# Minibinder substitutions against tRNA pseudouridine synthase A

The target is tRNA pseudouridine synthase A from Pseudomonadota.

Target sequence: MHSQDLSNTDSPRGPRPYARNGEITADTPWPEGMHRVALGVEYNGTAFRGFQVQSHDSLTVQGYLHEALSQVAAEPITLVCAGRTDSGVHATGQVVHFDTLASRPPKAWFMGANTKLPDGIAIRWAQAVMPQFHARFSAQSRTYRYLIHNVPTRPALMAKQVTWDKRKLNIDAMRQAASVLVGEHDFSAFRASQCQAKHPVRRIDYLHIGVRGDFIIVEIRANAFLHHMVRNIVGVLLAIAAGEADVGWAEQVLSSRDRTQGGVTAHPYGLYLVDVVYDECFGLPKCRPGPTLLSEPLGAFDHSASMDACIGGQTVR

Starting binder sequence: SVEELIEELLSKFEKVISKGEVTEEEFDEIEDLIEQIVIKSDDKELFEILVDMWYIVLKIKEKQQE

Folding the sequences together gives this model.
Amino acid sequence: MHSQDLSNTDSPRGPRPYARNGEITADTPWPEGMHRVALGVEYNGTAFRGFQVQSHDSLTVQGYLHEALSQVAAEPITLVCAGRTDSGVHATGQVVHFDTLASRPPKAWFMGANTKLPDGIAIRWAQAVMPQFHARFSAQSRTYRYLIHNVPTRPALMAKQVTWDKRKLNIDAMRQAASVLVGEHDFSAFRASQCQAKHPVRRIDYLHIGVRGDFIIVEIRANAFLHHMVRNIVGVLLAIAAGEADVGWAEQVLSSRDRTQGGVTAHPYGLYLVDVVYDECFGLPKCRPGPTLLSEPLGAFDHSASMDACIGGQTVR
Amino acid sequence: SVEELIEELLSKFEKVISKGEVTEEEFDEIEDLIEQIVIKSDDKELFEILVDMWYIVLKIKEKQQE
């Protein structure tokens, strides 16, 4: 008589995230004692050589996170991130995950690791997540903000956390030009010149341009981004806003599918990864987009910015 | 198309498996291809296969760092 129950000998379970919008199944294999933890991470990218560790350079956000988390876990920790950011690029809403055998309350992960991290990196939240969660492949979209400090003189404060522009910028022209970029397009004209991706089609879900005091905030959400894509878009939009090209130039650049027809790549200083969207089944914390001083949704400001245009004042000076 | 992305992914995956090593650039390319496929497809079985392929390549990469 054969044994009818072989389930007493469980195979090791590995992480197997389902499609971002699909049902999560409980039968995904999971190693005994293994836990998956997601972290929300904030960083000032100025002091780091990007997020991702390279084979010969660990002065990266990931390198510091690996070291700090490994100390809290008392074992080696390896991270997976939702979106890699280049040297000098910031984040207020980066999401990572790791797997560990260590049993720690969520507070130990963020409070414990934060005491070991440099000032420019902080964990905002920690949460145990189901093994089907994958920080990159479960992500449905990413949102960036680009901060432009539009004043006549170089600001001394936040010099590497905003992009200064001294030119008089026409926001209405900027918004009009940006509207053609929304939707699904071939963004070859907006990628880094060394970007080797053969599949440059992306979908921008929205692009909003808000004004708050002396700051111009460009918020872009897309399913994914090509290398330098946001910075190249901002470069074109700033040239248009400054009157150095007409409003139609953005569409001409897009249609050309040729990076050499684009503009100057904007500095990394103003660029922030502020949000990563996941299916609600994962139960991740919902946070206001950053940075903290500019955390309001820009969709709410588009009408206010139009109505806040000073009668005669904005255009008279 | 999804089919073209899968064919390209399989070609790169087979090269990595055949030589038993992966460069940072090759790993990045494989991750990018998987991301583009999961954006365009809701197929749950495909998603599981893609993540399994990613995990295999990750294991190769981690072993090289020993």
């Amino acid at each position: 008589m054969h044994s009818q129950d072989l389930s007493n000998t469980d195979s090791p379970r590995g992480p197997r995230p389902y499609a971002r919008n699909g049902e999560i199944t409980a039968d995904t294999p999971w190693p005994e004692g293994m836990h998956r933890v997601a972290l929300g991470v904030e960083y000032n990218g100025t002091a780091f050589r990007g997020f991702q560790v390279q084979s010969h350079d660990s002065l990266t956000v990931q390198g510091y996170l690996h070291e700090a988390l490994s100390q809290v876990a008392a074992e080696p920790i390896t991270l997976v991130c939702a979106g890699r950011t280049d040297s000098g690029v910031h984040a207020t809403g980066q999401v990572v995950h790791f797997d560990t055998l260590a049993s720690r309350p969520p507070k130990a992960w963020f409070m414990g690791a934060n005491t070991k991290l440099p000032d420019g990196i902080a964990i905002r939240w920690a949460q145990a997540v189901m093994p089907q969660f994958h920080a990159r492949f479960s992500a449905q979209s990413r949102t960036y903000r680009y901060l432009i400090h539009n004043v006549p003189t170089r600001p001394a404060l936040m010099a590497k956390q905003v992009t200064w522009d001294k030119r008089k910028l026409n926001i209405d022209a900027m918004r009009q030009a940006a509207s053609v970029l929304v939707g699904e397009h071939d963004f070859s004209a907006f990628r880094a010149s060394q970007c080797q991706a053969k599949h440059p089609v992306r979908r921008i879900d929205y692009l909003h341009i808000g004004v708050r005091g002396d700051f111009i905030i460009v918020e872009i959400r897309a399913n994914a981004f090509l290398h330098h894509m946001v910075r190249n878009i901002v470069g074109v939009l700033l040239a248009i806003a400054a009157g150095e090209a007409d409003v139609g130039w953005a569409e001409q650049v897009l249609s050309s599918r040729d990076r050499t027809q684009g503009g100057v790549t904007a500095h990394p200083y103003g660029l922030y990864l502020v949000d990563v969207v996941y299916d609600e089944c994962f139960g991740l914390p919902k946070c206001r987009p950053g940075p903290t001083l500019l955390s309001e949704p820009l969709g709410a400001f588009d009408h206010s910015a139009s109505m806040d245009a000073c009668i005669g004042g904005q255009t008279v000076r | 198309s999804v089919e073209e992305l899968i064919e390209e992914l399989l070609s790169k995956f087979e090269k990595v498996i055949s030589k038993g090593e992966v460069t940072e650039e090759e790993f990045d390319e494989i991750e990018d291809l998987i991301e583009q496929i999961v954006i365009k497809s809701d197929d749950k079985e495909l998603f599981e296969i893609l993540v399994d392929m990613w995990y295999i390549v990750l294991k190769i990469k981690e072993k090289q760092q020993e």

All structures and binding effects described here are computed predictions, not measurements.

## Helices 2 and 3 along the target's loops

The binder substitution Ile39Gln, in helix 2, increases predicted affinity. Isoleucine only rests against target Asn223, whereas glutamine keeps that contact and hydrogen-bonds to both its side chain and its backbone. An amide appears to suit this polar spot better than a hydrocarbon. The variant becomes the current lead.

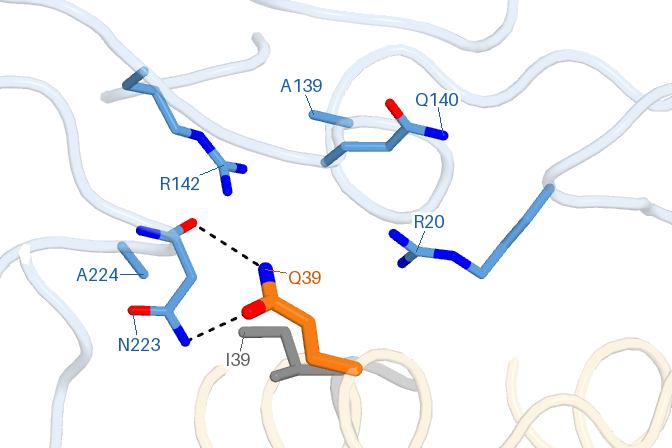
Ile39Gln beside target Arg142 and Asn223, with the old side chain gray, the new one orange and target residues blue. Each close-up shows one of several predicted models, with close polar atoms joined by dashes; the text follows the consensus of the predictions, so the two can differ.

Glu25Gln and Val38Ala in helix 2, with Lys59Asn in helix 3, are predicted to be harmless but bring no gain. Binder position 25 eases away from target Gln196, position 38 only grazes target Phe137 with either side chain, and Asn59 brushes target Ile24. These contacts seem too marginal to matter here, and the current lead stays.

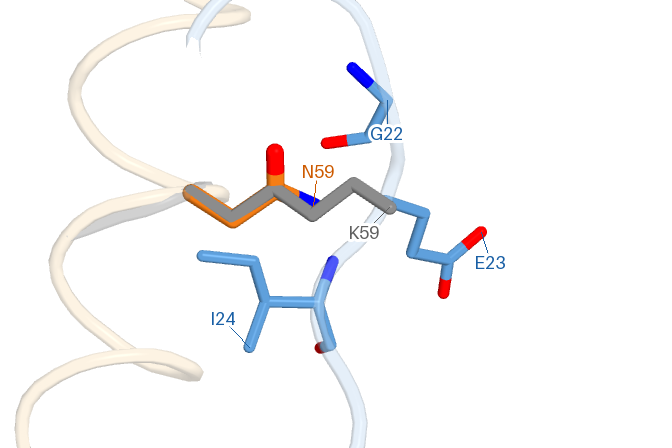
Lys59Asn near target Gly22, Glu23 and Ile24, with the old binder laid onto the new pose.

With Ile34Phe, Phe47Tyr and Tyr55Trp, predicted affinity decreases sharply. Binder positions 34 and 47 still lie against target Phe137, while position 55 trades a hydrogen bond to target Arg36 for contact with target Tyr18 and Ile24. The binder shifts, perhaps because three larger side chains crowd the interface. None is kept.

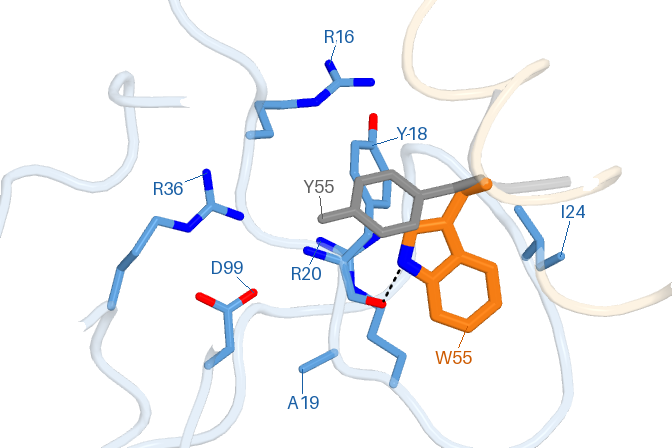
Tyr55Trp among target Tyr18, Ile24 and Arg36.

The variant carrying Glu35Leu, Val51Thr and Lys61Arg is expected to be a stronger binder. In helix 2, Leu35 gives up salt bridges to target Arg136 and Arg142 but stays against Phe137, a natural partner for a nonpolar side chain. In helix 3, position 51 moves from target Tyr18 to His134, and Arg61 reaches target Gln52 and hydrogen-bonds to the Val53 backbone, where lysine had no steady partner.

The binder also resettles: its Glu62 gains a hydrogen bond to target Thr78, while its Trp54 leaves target Val80 and His134. No single substitution can be credited, and all three enter the current lead.

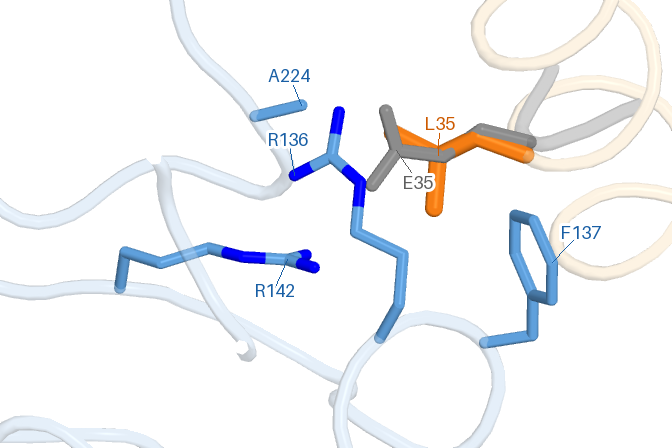
Glu35Leu beside target Arg136, Phe137 and Arg142.

## The ends of helices 2 and 3

Glu62Leu, late in helix 3, is predicted to be harmful. Leucine cannot hydrogen-bond to target Thr78 and only skims it, along with Gly22 and Ile24. Losing this polar contact probably outweighs the renewed contact of binder Trp54 with target Val80 and His134. The current lead keeps Glu62.

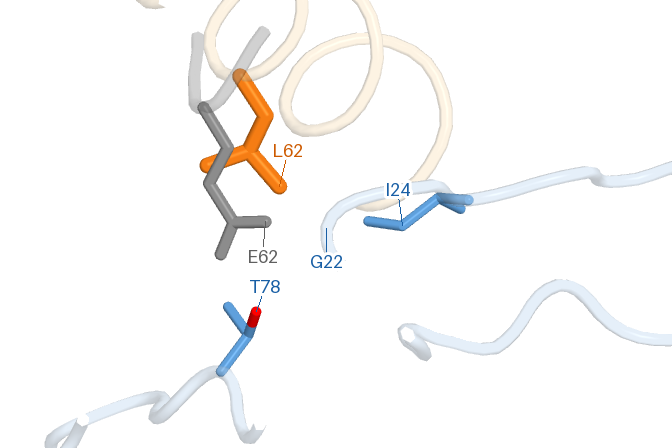
Glu62Leu near target Gly22, Ile24 and Thr78.

Combining Leu33Phe, Gln39Arg and Glu62Val greatly decreases predicted affinity. The binder can no longer be placed reliably, so its new contacts are unknown. Binder Leu33 was peripheral, but Gln39 and Glu62 hydrogen-bonded to target Asn223 and Thr78, and disturbing both is a plausible cause. The variant is dropped.

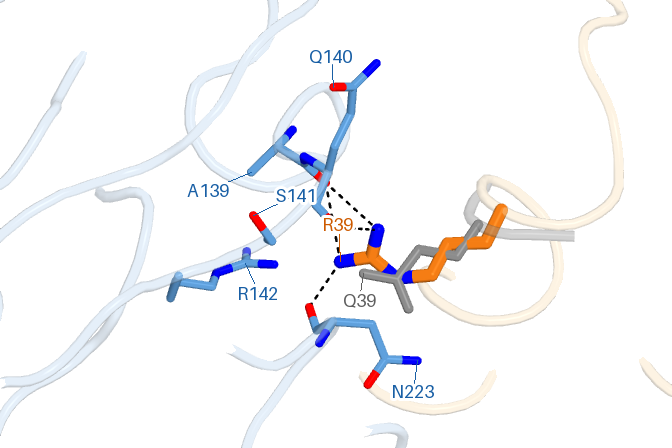
Gln39Arg with target Gln140, Arg142 and Asn223.

Gln36Arg, Val38Ser and Leu58Met together are expected to make a much weaker binder. Binder Arg36 keeps contact with target His199 and hydrogen-bonds to the Val201 backbone, but brings positive charge close to target Arg202. Binder Ser38 largely loses the contact that valine now makes with target Phe137, while Met58 settles against target Thr78. Repulsion and poorer nonpolar cover may both contribute, and the current lead is unchanged.

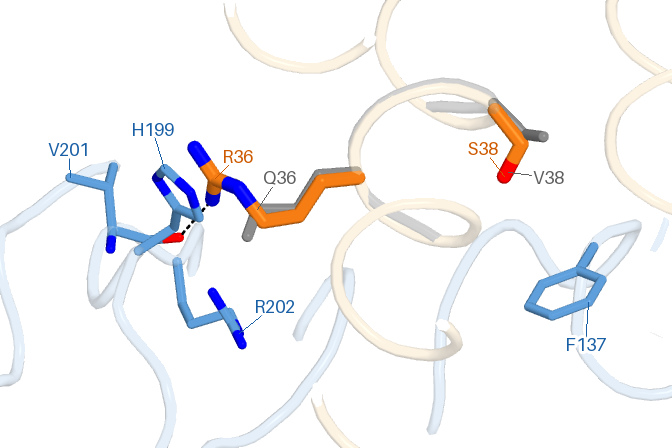
Gln36Arg and Val38Ser with target Phe137, His199, Val201 and Arg202.

For Phe27Ala, early in helix 2, predicted affinity decreases. The ring only brushes target Gln52 and Arg84, yet without it binder Arg61 loses its hydrogen bond to the target Val53 backbone. Phe27 may therefore support the neighbouring helix, and it is retained.

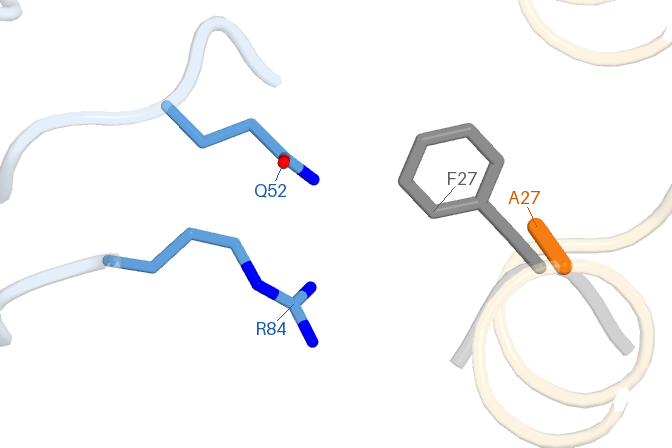
Phe27Ala near target Gln52 and Arg84.

## The surface around target His134, Arg136 and Phe137

Leu35Met, Phe47Leu and Arg61Phe are jointly predicted to be very harmful. No dependable bound arrangement emerges, leaving only the old contacts to interpret. Binder Leu35 and Phe47 both covered target Phe137, and a phenylalanine side chain at 61 cannot hydrogen-bond to target Val53. Either disruption could matter, and the variant is set aside.

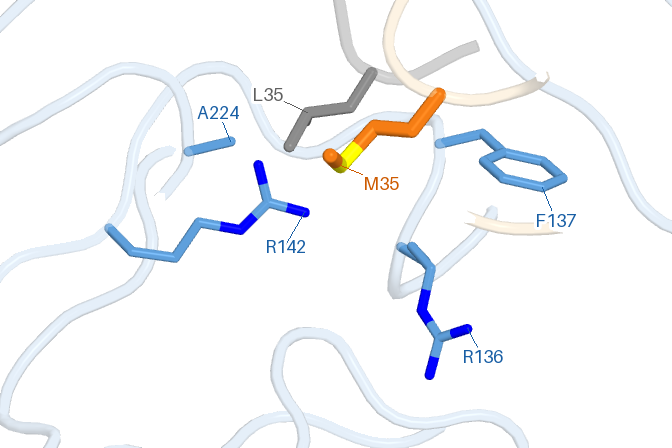
Leu35Met with target Arg136, Phe137 and Ala224.

Thr51Tyr, in helix 3, is expected to give a far weaker binder. Tyrosine keeps contact with target His134 and reaches Pro15, but the binder moves. Despite some new contacts elsewhere, its Glu31 no longer lies against target Arg136 and Phe137, and its Gln36 leaves target His199. The ring is probably too bulky for a site that accommodates valine or threonine, so Thr51 stays.

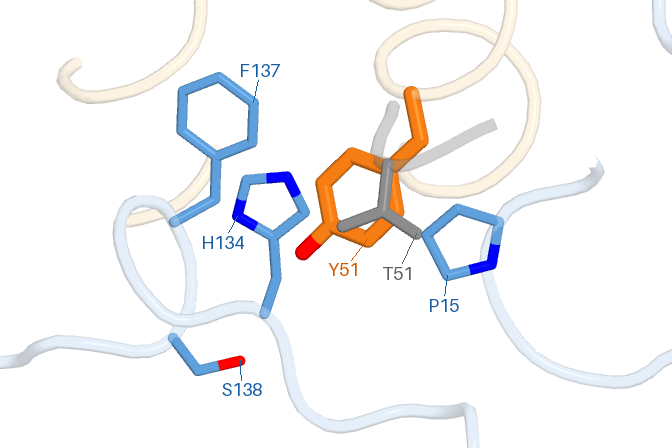
Thr51Tyr among target Pro15, His134 and Phe137.

Predicted affinity for the variant with Glu31Gln, Val38Arg and Lys59Gln decreases steeply. Its placement is too uncertain to read contacts from. Binder Gln31 lacks the charge that paired with target Arg84 and Arg136, Arg38 replaces a small nonpolar neighbour of target Phe137, and Gln59 replaces a lysine that now hydrogen-bonds to target Thr78. A less negative helix 2 plausibly suits this arginine-rich surface poorly. Nothing is carried forward.

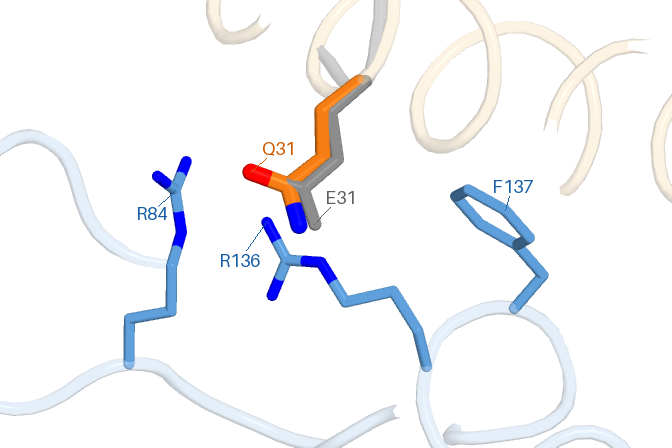
Glu31Gln near target Arg84, Arg136 and Phe137, with the variant laid onto the earlier design's pose.

Glu31Asp, Trp54Phe and Ile56Val are together predicted to be helpful. Binder Asp31 no longer lies against target Phe137 but preserves the salt bridges to Arg84 and Arg136. In helix 3, Phe54 keeps target Phe137 and adds Val80, while Val56 keeps target Pro17 and adds Ile24. Smaller side chains of the same character may fit more closely, though their separate effects are unresolved. This variant becomes the current lead.

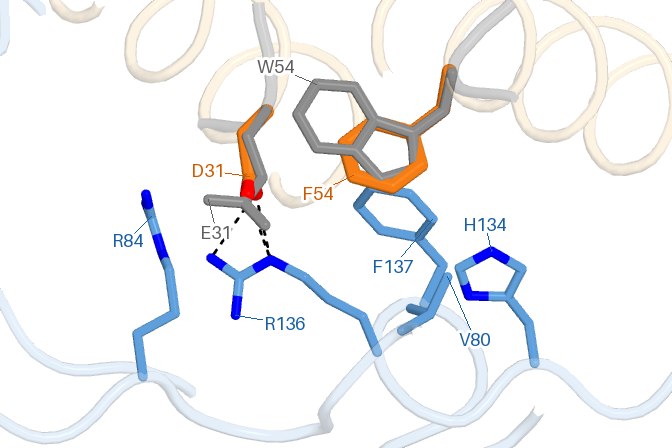
Glu31Asp and Trp54Phe with target Val80, Arg84, Arg136 and Phe137.

## The flanks at target Pro17 and His199

With Leu35Phe, Asp52Arg and Phe54Ala, the design is expected to be a weaker binder. Binder position 35 turns from target Phe137 to Ala224, and Ala54 loses target Val80 and most contact with Phe137. Binder position 52, formerly against target Pro17, now places a positive charge near Arg16. The salt bridge to target Arg84 from binder Asp31 also disappears, as do hydrogen bonds to target His199 and the Asn223 backbone. Lost packing and repulsion may share the blame, and the current lead stands.

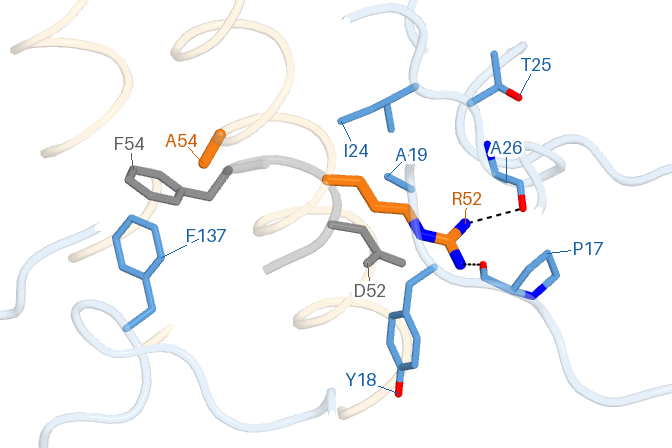
Asp52Arg and Phe54Ala with target Pro17, Tyr18 and Phe137.

Leu5Asn, Asp32Tyr and Asp52Leu decrease predicted affinity. Asn5 in helix 1 loses target His199, and binder Leu52 loses target Pro17. Binder Tyr32 lies against target His199 and Arg202 and hydrogen-bonds to Arg202 and the Val201 backbone, but forfeits the Arg202 salt bridge. The binder shifts, parting its Tyr55 and Val56 from target Tyr18 and Pro17, respectively. The new contacts apparently do not cover these losses, and the variant is not kept.

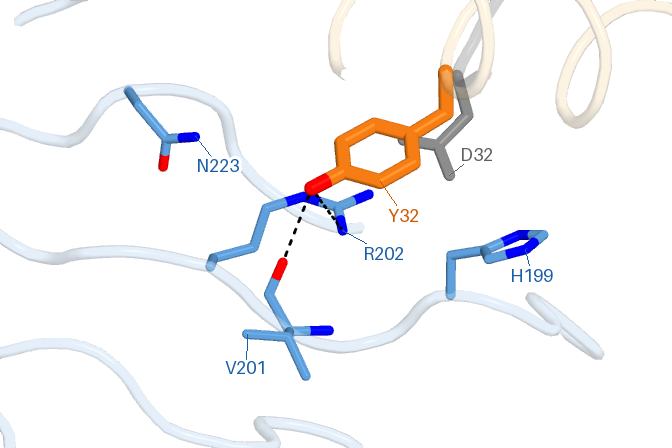
Asp32Tyr beside target His199, Val201 and Arg202.

## The whole interface

The best design carries Glu31Asp, Glu35Leu, Ile39Gln, Val51Thr, Trp54Phe, Ile56Val and Lys61Arg. It is expected to be a much stronger binder than the starting design, and its interface is predicted with confidence.

Final binder sequence: SVEELIEELLSKFEKVISKGEVTEEEFDEIDDLILQIVQKSDDKELFEILTDMFYVVLKIREKQQE

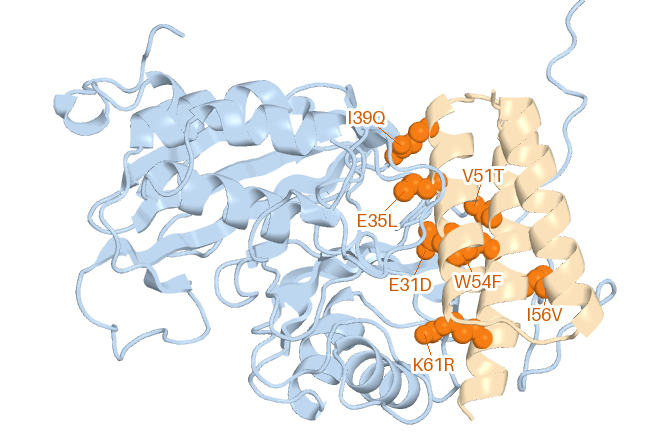
The whole final complex, with the target pale blue, the binder pale orange and side chains that differ from the start as orange spheres.

The predictions favor a snug, mostly nonpolar cradle for target Phe137, built from binder Ile34, Leu35, Val38, Phe47, Thr51 and Phe54. Beside it they favor acidic side chains on helix 2: Asp28 and Asp31 for target Arg84, Asp31 also for Arg136, and Asp32 for Arg202.

At the edges they favor hydrogen-bonding side chains, with binder Gln39 meeting target Asn223, Glu62 meeting Thr78, and Arg61 meeting the Val53 backbone. Single substitutions give the clearest support for binder Gln39, Glu62, Phe27 and a compact residue at 51. The other preferences rest on grouped substitutions and modelled contacts.

The predictions disfavor crowding or hollowing out the cradle, adding positive charge near target Arg16 or Arg202, and giving up the salt bridges at binder positions 31 and 32 or the hydrogen bonds at the edges.